# A minibinder on the surface of an endoglucanase

The binder covered a patch of an endoglucanase where an exposed strand ran between a helix and several loops. The strand offered nonpolar side chains and backbone groups available for hydrogen bonding, while its surroundings mixed nonpolar and charged residues.

Target sequence: MFKEDFYTSLKELAALPGGPGREHEVVKRVVEQLEPLADVEVDHMGNVYAVLEGNRPGPTVMVSAHSDEIGCMVSAIEDSGFLRMERTGGMMDSLLTGRKVNVNGHFGVVGVKSGHMQTAAERTKVVPIEELYVDIGAGSREEVLEMGVNIGDAITYISDLDRFTNQDLICGKAIDNRSCCVIIVELFKKLQDKNFGGKIVGVITVQEEVGLRGAKAATYKVSPDYALVIDTIACADTPDGNYYPIKIGKGPVLPLLSGGGAQGNIMAPQMKDLIVSYAKQTDVPVQLSVTPRGTSDLSAVHLVKEGVLGGAITFPRRYSHSPVEMANLQDFEDGFKLLEAMLRDSENWGDMNFV

Starting minibinder, 93 residues: SDDSPAAREAREAFAYALTVLLNYLYNDMGSAKFMSEVADEAARGYMAWGAGDEEALDELIQWLRDFADENPELDDEARQLIQDLIDATEGLQ

The two are predicted to dock like this:
């Protein structure tokens, strides 16, 4: 039941184009899903706020997921009708050549030089993005403009969500982070009985992939007592990846250290202990992660005002930031159970003071 | 912190060793308490070292040795994973 409903919802939501700053279709769809469930507001950046009031006193808890996917943006339109592009987020140049893309609602392809015309050196070289072009089938700049394509339009992968023979395994683009957007909607459906304390604010943030931009503004507006950021996390359970022990199918991941420098974060011990206690109570398997790489909206959430006590619950997937991310539905079901148990009991989280 | 390939490799080895140990303590031994103690001390030592405390890693190594000695219920696999983390911590130096 949960796995099938989640898969169906994710297949729809992940297929929508939504690069950073261009999340409009994703935001519209999430608003349509949340409006019958909660009081919904969208700010001028595109962050979505959904508010549920519980049936008893308690804290304000924010749960957030970002709506944007990595992509590119049109940087130039050539006289010939070909487009140039720039990255928006962690796009890997090696994945772009020959790829089908969506350009502001139009089908396109990232061009590839015919193998018959390539030198031996060219066949083994990654073509850098500065040399790539996008073909939308236009023969001139004028035709591009008549189609409604302009500089600044988003370019995103076209990739449908598919299932493997093992029906728990799924593959497609934007599992990062449309999967967690679906979790928030499903949590809000589950919480319609209002059987929890205080207030739950679900936030669908924007522009996470270009520096956590939406989360700072959203957290300032919500001013929560506690925050839970949900996102995906890389794993390396592949033949070339034995340098990192996180695996799909072994539970959601609690990132205790994530990233480094100004974008990094450390989960507070009391928040880690809280999440672990609910994982034990619900018999949800979890994995623990310490990594000097990767960041999420939690890095911005922590720093708002005098500091926000928050944690992250993340979902492992293979092939991060590719059009073929791969994940296990069991991990999302387990994370959903953990999140529901925590949210229903927030008035009992206890003394979360540092000392 | 040094951004050379060798320094990056050393930080990744530390992260790997810590992640494996924490998951073993929590999932295989069923000890949230041991997992939390190691996680908190390792995070403190690593961050202090990154902030310029030149003794932080030696202190973490000694703490890990004491932790292994003071907790007889740790099994042989946990003790090997603690030693792996000690070795990876030395590799940061």
């Amino acid at each position: 039941m949960f796995k099938e409903d989640f898969y169906t919802s994710l297949k729809e939501l992940a297929a929508l184009p939504g690069g950073p700053g261009r999340e409009h279709e994703v935001v519209k769809r999430v608003v349509e899903q949340l409006e019958p469930l909660a009081d919904v507001e969208v700010d001028h950046m595109g962050n979505v706020y959904a508010v549920l009031e519980g049936n008893r006193p308690g804290p304000t808890v924010m749960v957030s997921a970002h709506s944007d996917e990595i992509g590119c943006m049109v940087s130039a339109i050539e006289d010939s009708g070909f487009l140039r592009m720039e990255r928006t987020g962690g796009m890997m140049d090696s994945l772009l050549t020959g790829r089908k893309v969506n350009v502001n609602g139009h089908f396109g392809v990232v061009g590839v030089k015919s193998g018959h015309m390539q030198t031996a050196a060219e066949r083994t070289k990654v073509v850098p993005i500065e040399e790539l072009y996008v073909d939308i089938g236009a023969g001139s700049r004028e035709e591009v403009l008549e189609m409604g394509v302009n500089i600044g339009d988003a370019i995103t992968y076209i990739s449908d969500l598919d299932r493997f023979t093992n029906q728990d395994l799924i593959c497609g683009k934007a599992i990062d982070n449309r999967s967690c957007c679906v979790i928030i909607v499903e949590l809000f459906k589950k919480l319609q009985d209002k059987n929890f304390g205080g207030k739950i604010v679900g936030v669908i943030t924007v522009q996470e992939e270009v520096g956590l931009r939406g989360a700072k503004a959203a957290t300032y507006k919500v001013s929560p007592d506690y925050a839970l950021v949900i996102d995906t996390i890389a794993c390396a359970d592949t033949p070339d990846g034995n340098y990192y022990p996180i695996k799909i199918g072994k539970g959601p991941v609690l990132p205790l250290l994530s990233g480094g420098g100004a974008q990094g974060n450390i989960m507070a011990p009391q928040m880690k202990d809280l999440i672990v206690s609910y994982a034990k109570q619900t018999d949800v398997p979890v994995q623990l992660s310490v990594t000097p790489r990767g960041t999420s909206d939690l890095s911005a959430v922590h720093l708002v005002k005098e500091g926000v006590l928050g944690g992250a619950i993340t979902f492992p997937r293979r092939y991060s930031h590719s059009p073929v991310e791969m994940a296990n539905l069991q991990d999302f079901e387990d994370g959903f159970k953990l999140l529901e148990a925590m949210l229903r009991d927030s008035e009992n989280w206890g003394d979360m003071n540092f000392v | 912190s040094d951004d050379s390939p060798a320094a990056r490799e050393a930080r990744e080895a530390f992260a790997y060793a810590l992640t494996v140990l924490l998951n073993y303590l929590y999932n295989d031994m069923g000890s949230a308490k041991f997992m939390s103690e190691v996680a908190d001390e390792a995070a403190r030592g690593y961050m202090a070292w990154g902030a310029g405390d030149e003794e932080a890693l030696d202190e973490l190594i000694q703490w890990l040795r004491d932790f292994a000695d003071e907790n007889p219920e740790l099994d042989d696999e946990a003790r090997q994973l603690i030693q792996d983390l000690i070795d990876a911590t030395e590799g940061l130096q």

Every structure here was predicted, and every binding outcome was computed from those models rather than measured. Each design was made from the best one so far, called the working design, and compared with it.

## The target strand and its borders

In the first design, Arg8Ile and Ala15Asp in the binder's first helix were predicted to disfavor binding. Binder Arg8 had sat near the like charge of target Arg293, and binder Ala15 had rested against Val290 on the target strand. The mutant could not be placed reliably on the target, so its contacts were unknown. Burying a carboxylate beside valine costs it water without supplying a partner, which may explain the loss, although neither mutation was tested alone. Both were discarded.

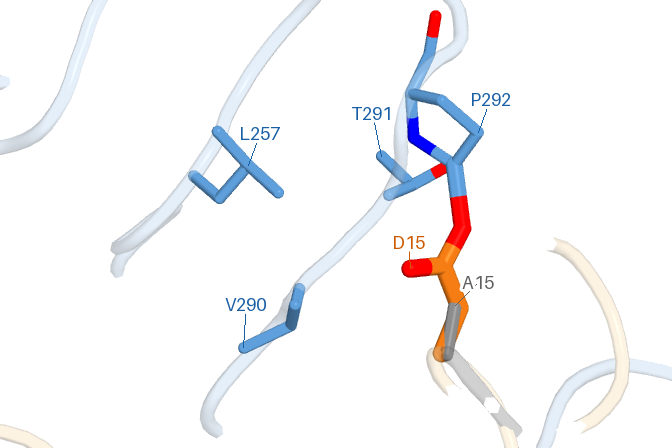
Binder Ala15Asp beside target Leu257, Val290, Thr291 and Pro292, with the old side chain gray, the new one orange and target residues blue. Each close-up shows one of several predicted models, with close polar atoms joined by dashes; the discussion ignores those that don't recur across predictions.

The predicted outcome for Tyr26Leu with Ala39Tyr, relative to the working design, was a wash. In the first helix, binder Tyr26 had spanned target Val276, Lys280, Val286 and Leu288, whereas the smaller leucine reached only Leu288. In the second helix, binder Tyr39 kept alanine's contact with target Lys272 and also lay against target Leu256, hydrogen bonding to its backbone. Binder Asp40, meanwhile, lost touch with target Pro269. Gains and losses may have cancelled, and neither mutation was kept.

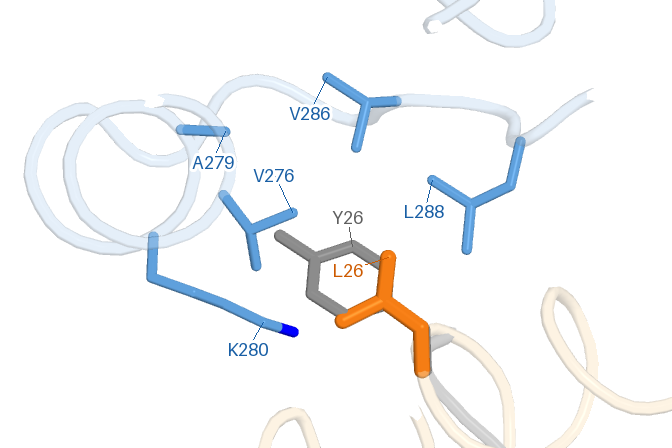
Binder Tyr26Leu with target Val276, Ala279, Lys280, Val286 and Leu288.

Introduced into the working design's first helix, Arg11Val and Leu18Val produced no net change in modelled binding. Binder Arg11 had only grazed target Pro292, and valine settled against that ring. Binder Val18 still met target Val290, as leucine had. A shorter nonpolar side chain seemed adequate there, but the starting design stayed in place.

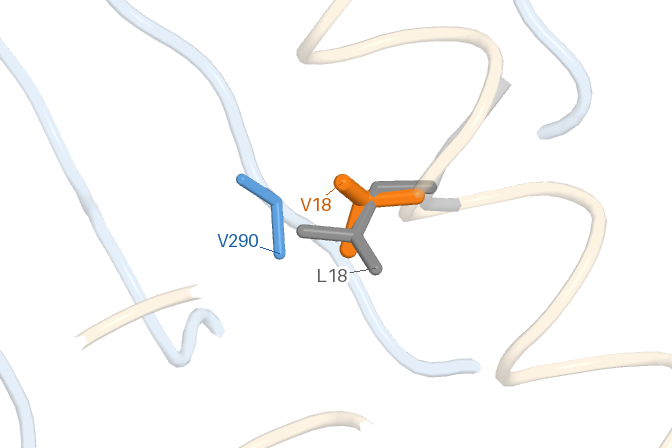
Binder Leu18Val next to target Val290.

## Between the target strand and helix

Leu22Val and Met35Gln rendered the binder far less potent in the prediction. Binder Leu22 and Met35 had converged from the two helices on target Leu288, with the methionine also touching target Val276. No dependable bound arrangement emerged afterward. Valine has less reach than leucine, and glutamine brings a polar amide, so either could have disrupted this hydrophobic cluster. The pair was dropped.

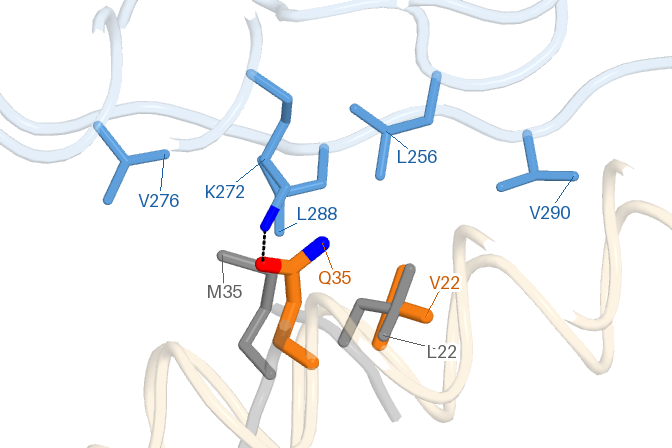
Binder Met35Gln and Leu22Val among target Leu256, Lys272, Val276, Leu288 and Val290.

Tyr26Phe and Ser36Met, both within the binding region, strongly disfavored computed binding. Binder Tyr26 had bridged the target's helix and strand, while binder Ser36 in the second helix had hydrogen bonded to target Lys272 and Asp273. The mutant's position on the target was uncertain. Phenylalanine preserves the aromatic ring, whereas methionine replaces a small hydroxyl group with a long nonpolar chain. That made Ser36Met the likelier cause on chemical grounds alone. Neither was retained.

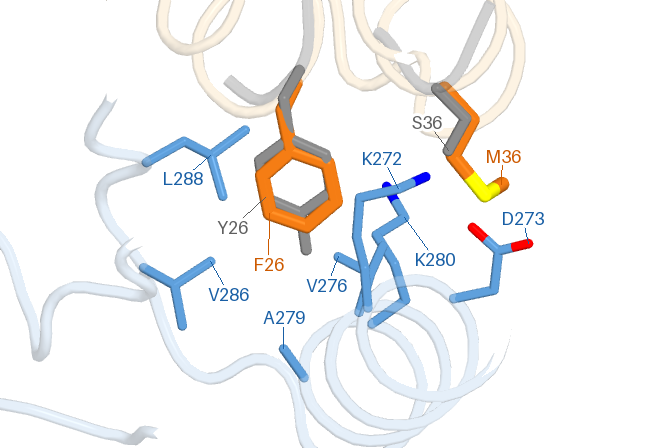
Binder Tyr26Phe and Ser36Met with target Lys272, Asp273, Val276, Lys280, Val286 and Leu288.

## The loop beyond the strand and the charged face of the target helix

Against the working design, the computed result for Arg8Ala with Lys33Arg was a gain. Binder Arg8 had placed a positive charge near target Arg293, and alanine made no persistent contact. Binder position 33, in the second helix, had no lasting contact as either lysine or arginine. Relief of charge repulsion was therefore a reasonable reading, though the two effects were not separated. Both mutations entered the working design.

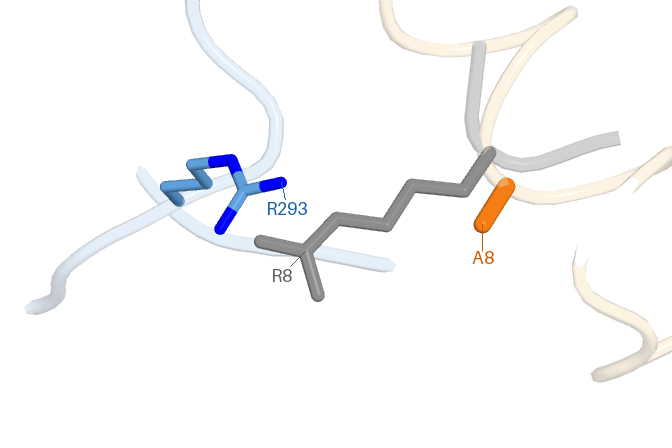
Binder Arg8Ala near target Arg293.

Added to this new working design, Ala15Ile and Asp40Pro produced a large loss in predicted binding. Binder Ala15 had fitted against target Val290 and Pro292. Binder Asp40 had touched target Pro269 and formed a salt bridge with Lys272, despite the like charge of target Asp273 nearby. The model gave no trustworthy complex for the mutant. Isoleucine may have crowded a tight space, while proline removed the charge and, lacking a backbone amide hydrogen, may have distorted the second helix. Both were rejected.

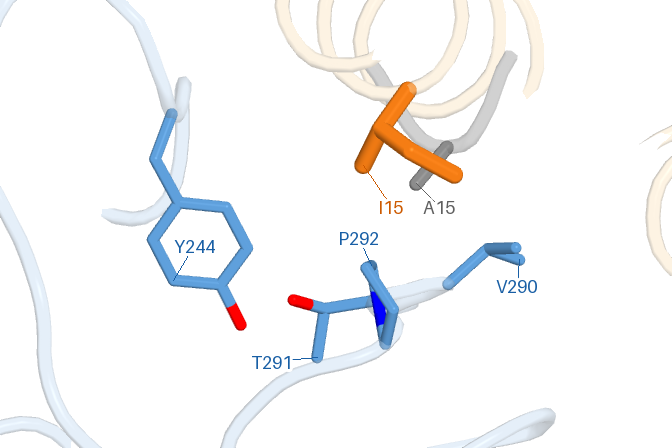
Binder Ala15Ile with target Tyr244, Val290, Thr291 and Pro292.

Ser36Pro and Ala43Ser, both in the second helix, made the binder's expected binding far weaker. Binder Ser36 had hydrogen bonded to target Lys272 and Asp273, whereas binder Ala43 had merely brushed target Ile266. The new contacts could not be established. Losing the hydroxyl and placing proline within a contacting helix offered a plausible explanation, though the added polarity at position 43 could have contributed. The working design was unchanged.

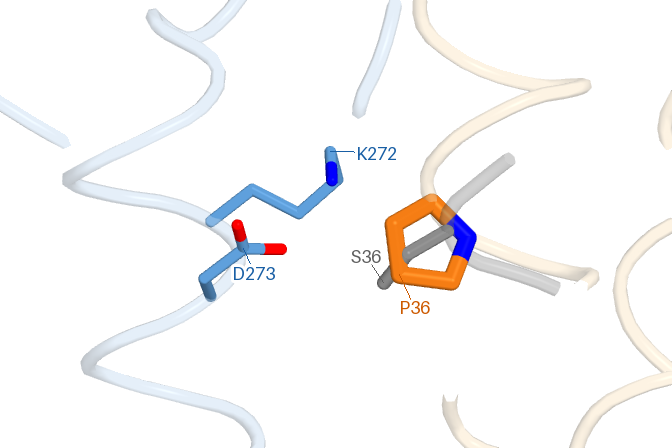
Binder Ser36Pro opposite target Lys272 and Asp273.

Ala13Pro and Phe14Trp in the binder's first helix favored modelled binding. Neither original residue had held a steady contact with the target. Proline made none either, and tryptophan only skimmed target Val290, so direct contacts explained little. Nearby, however, binder Ala8 now lay against target Arg293 and binder Arg11 against target Pro292, suggesting that the start of the helix had settled differently. Both mutations were carried forward.

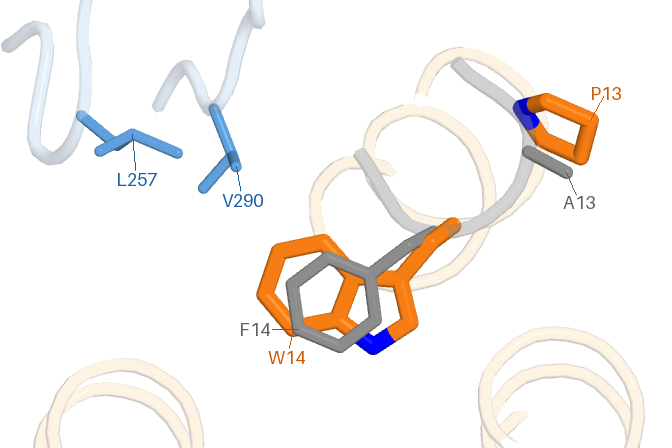
Binder Phe14Trp and Ala13Pro with target Leu257 and Val290.

For Arg8's replacement, the next mutation was Ala8Val, paired with Ser36Ala, and the predicted outcome was a loss. Binder Val8 kept alanine's contact with target Arg293 and added Pro292. Binder Ala36, though, scarcely reached target Lys272 and Asp273 and could not form serine's hydrogen bonds to them. Those bonds probably mattered more than the extra packing at position 8. Neither mutation was adopted.

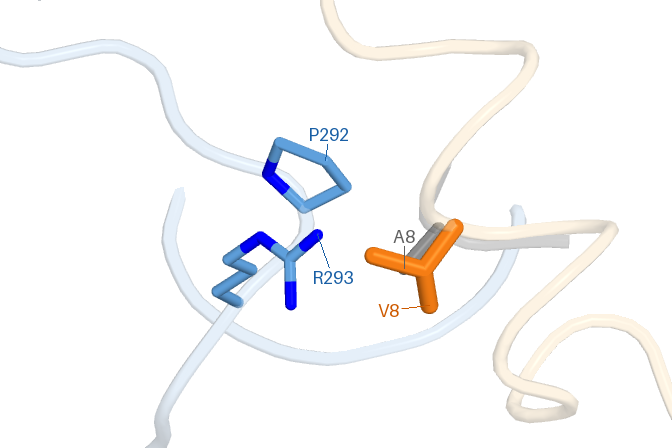
Binder Ala8Val beside target Pro292 and Arg293.

## The tyrosine loop and the leucine patch

Placed in the working design's first helix, Ala15Ser and Tyr16Ile left computed binding about the same. Serine, nearly as small as alanine, preserved the contact with target Val290. Binder Tyr16 had lain across target Tyr243, Tyr244 and Pro245 and hydrogen bonded to the Tyr243 backbone, while isoleucine retained only the packing against the tyrosines. Binder Glu12 also lost its contact with target Pro292. The remaining nonpolar contact apparently sufficed, but the mutations were not kept.

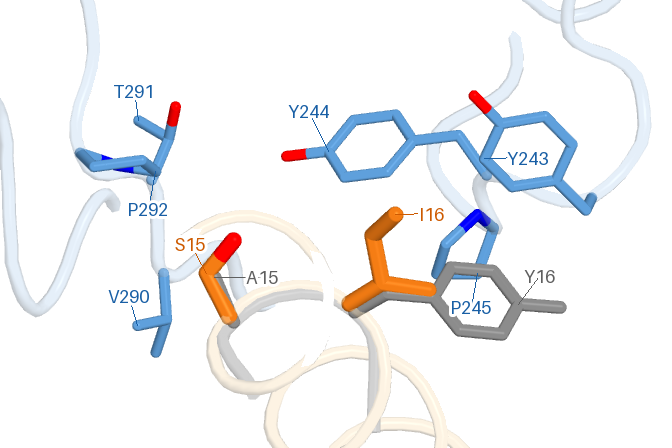
Binder Tyr16Ile and Ala15Ser with target Tyr243, Tyr244, Pro245 and Val290.

Glu9Arg and Tyr46His rendered the binder much less potent in the model. In the first helix, binder Glu9 had made only glancing contact with target Arg293, and arginine made no steady contact. In the second, binder Tyr46 had leaned on target Leu257, which the smaller, more polar histidine failed to do. Binder Ala8 also lost its packing against target Arg293. Uncovering the leucine, adding positive charge near the target arginine, or both could have been responsible. The pair was set aside.

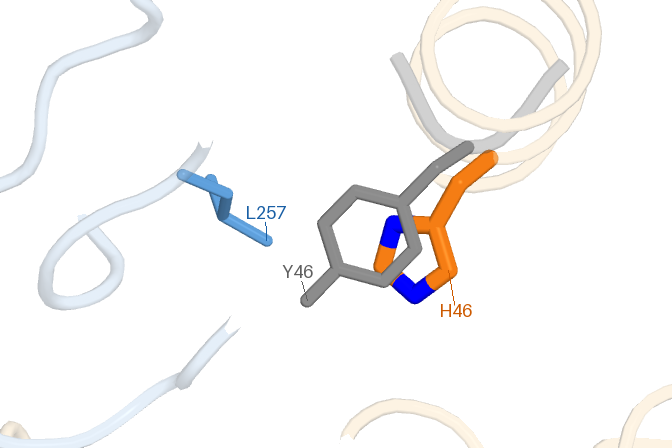
Binder Tyr46His next to target Leu257.

Phe34Leu and Ala43Ile in the second helix were predicted to favor binding. Binder position 34 had no persistent target contact before or after. Binder Ala43 had none in the working design either, but isoleucine reached target Leu256 and Leu257, while binder Ala39 lost contact with target Lys272. Covering those leucines with a larger nonpolar side chain was the likely benefit, although an indirect effect of Phe34Leu remained possible. Both mutations were kept.

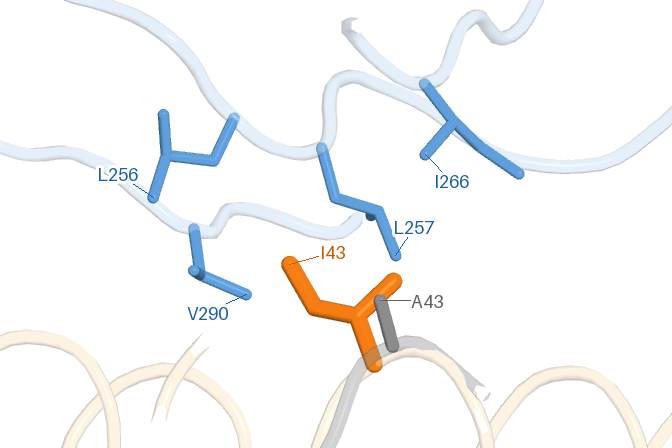
Binder Ala43Ile among target Leu256, Leu257, Ile266 and Val290.

## The interface as a whole

The best design overall carried Arg8Ala, Ala13Pro, Phe14Trp, Lys33Arg, Phe34Leu and Ala43Ile. Its interface was modelled with confidence, and its predicted binding was far better than that of the starting design.

Final sequence: SDDSPAAAEAREPWAYALTVLLNYLYNDMGSARLMSEVADEAIRGYMAWGAGDEEALDELIQWLRDFADENPELDDEARQLIQDLIDATEGLQ

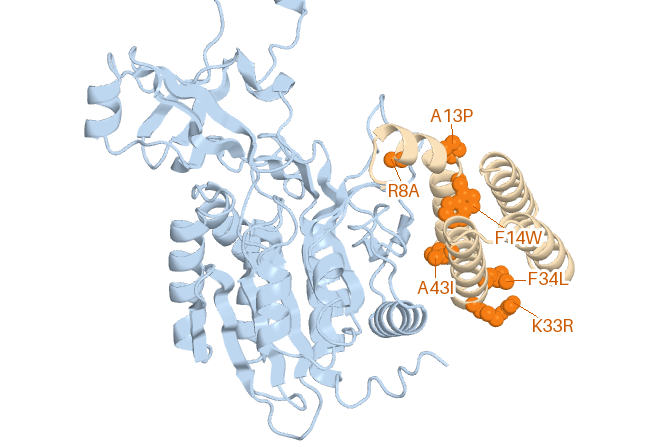
The whole final complex, with the target pale blue, the binder pale orange and side chains that differ from the start as orange spheres.

The predictions favored a nonpolar core over the target strand. Binder Ala15 and Leu18 met target Val290, while binder Leu22, Tyr26 and Met35 gathered around target Leu288. A small residue suited position 15, and positions 16 and 18 tolerated smaller nonpolar side chains. Binder Thr19, Asn23 and Asn27 hydrogen bonded to the backbone of target Val290, Leu288 and Val286, respectively, but were never varied.

Around that core, the predictions favored substantial hydrophobic side chains at binder positions 43 and 46 over the leucine patch, a small hydrogen-bonding residue at 36, and a small neutral one at 8. Acidic binder Glu12 and Asp40 complemented target Arg293 and Lys272.

The models disfavored designs with charge or bulk at binder position 15, a shorter residue at 22 alongside a polar one at 35, loss of the hydroxyl at 36, or positive charge near target Arg293. Proline accompanied a gain at position 13, which lacked steady target contact, but large losses at contacting positions 36 and 40. Because the mutations came in pairs, each preference for a single position remained an inference.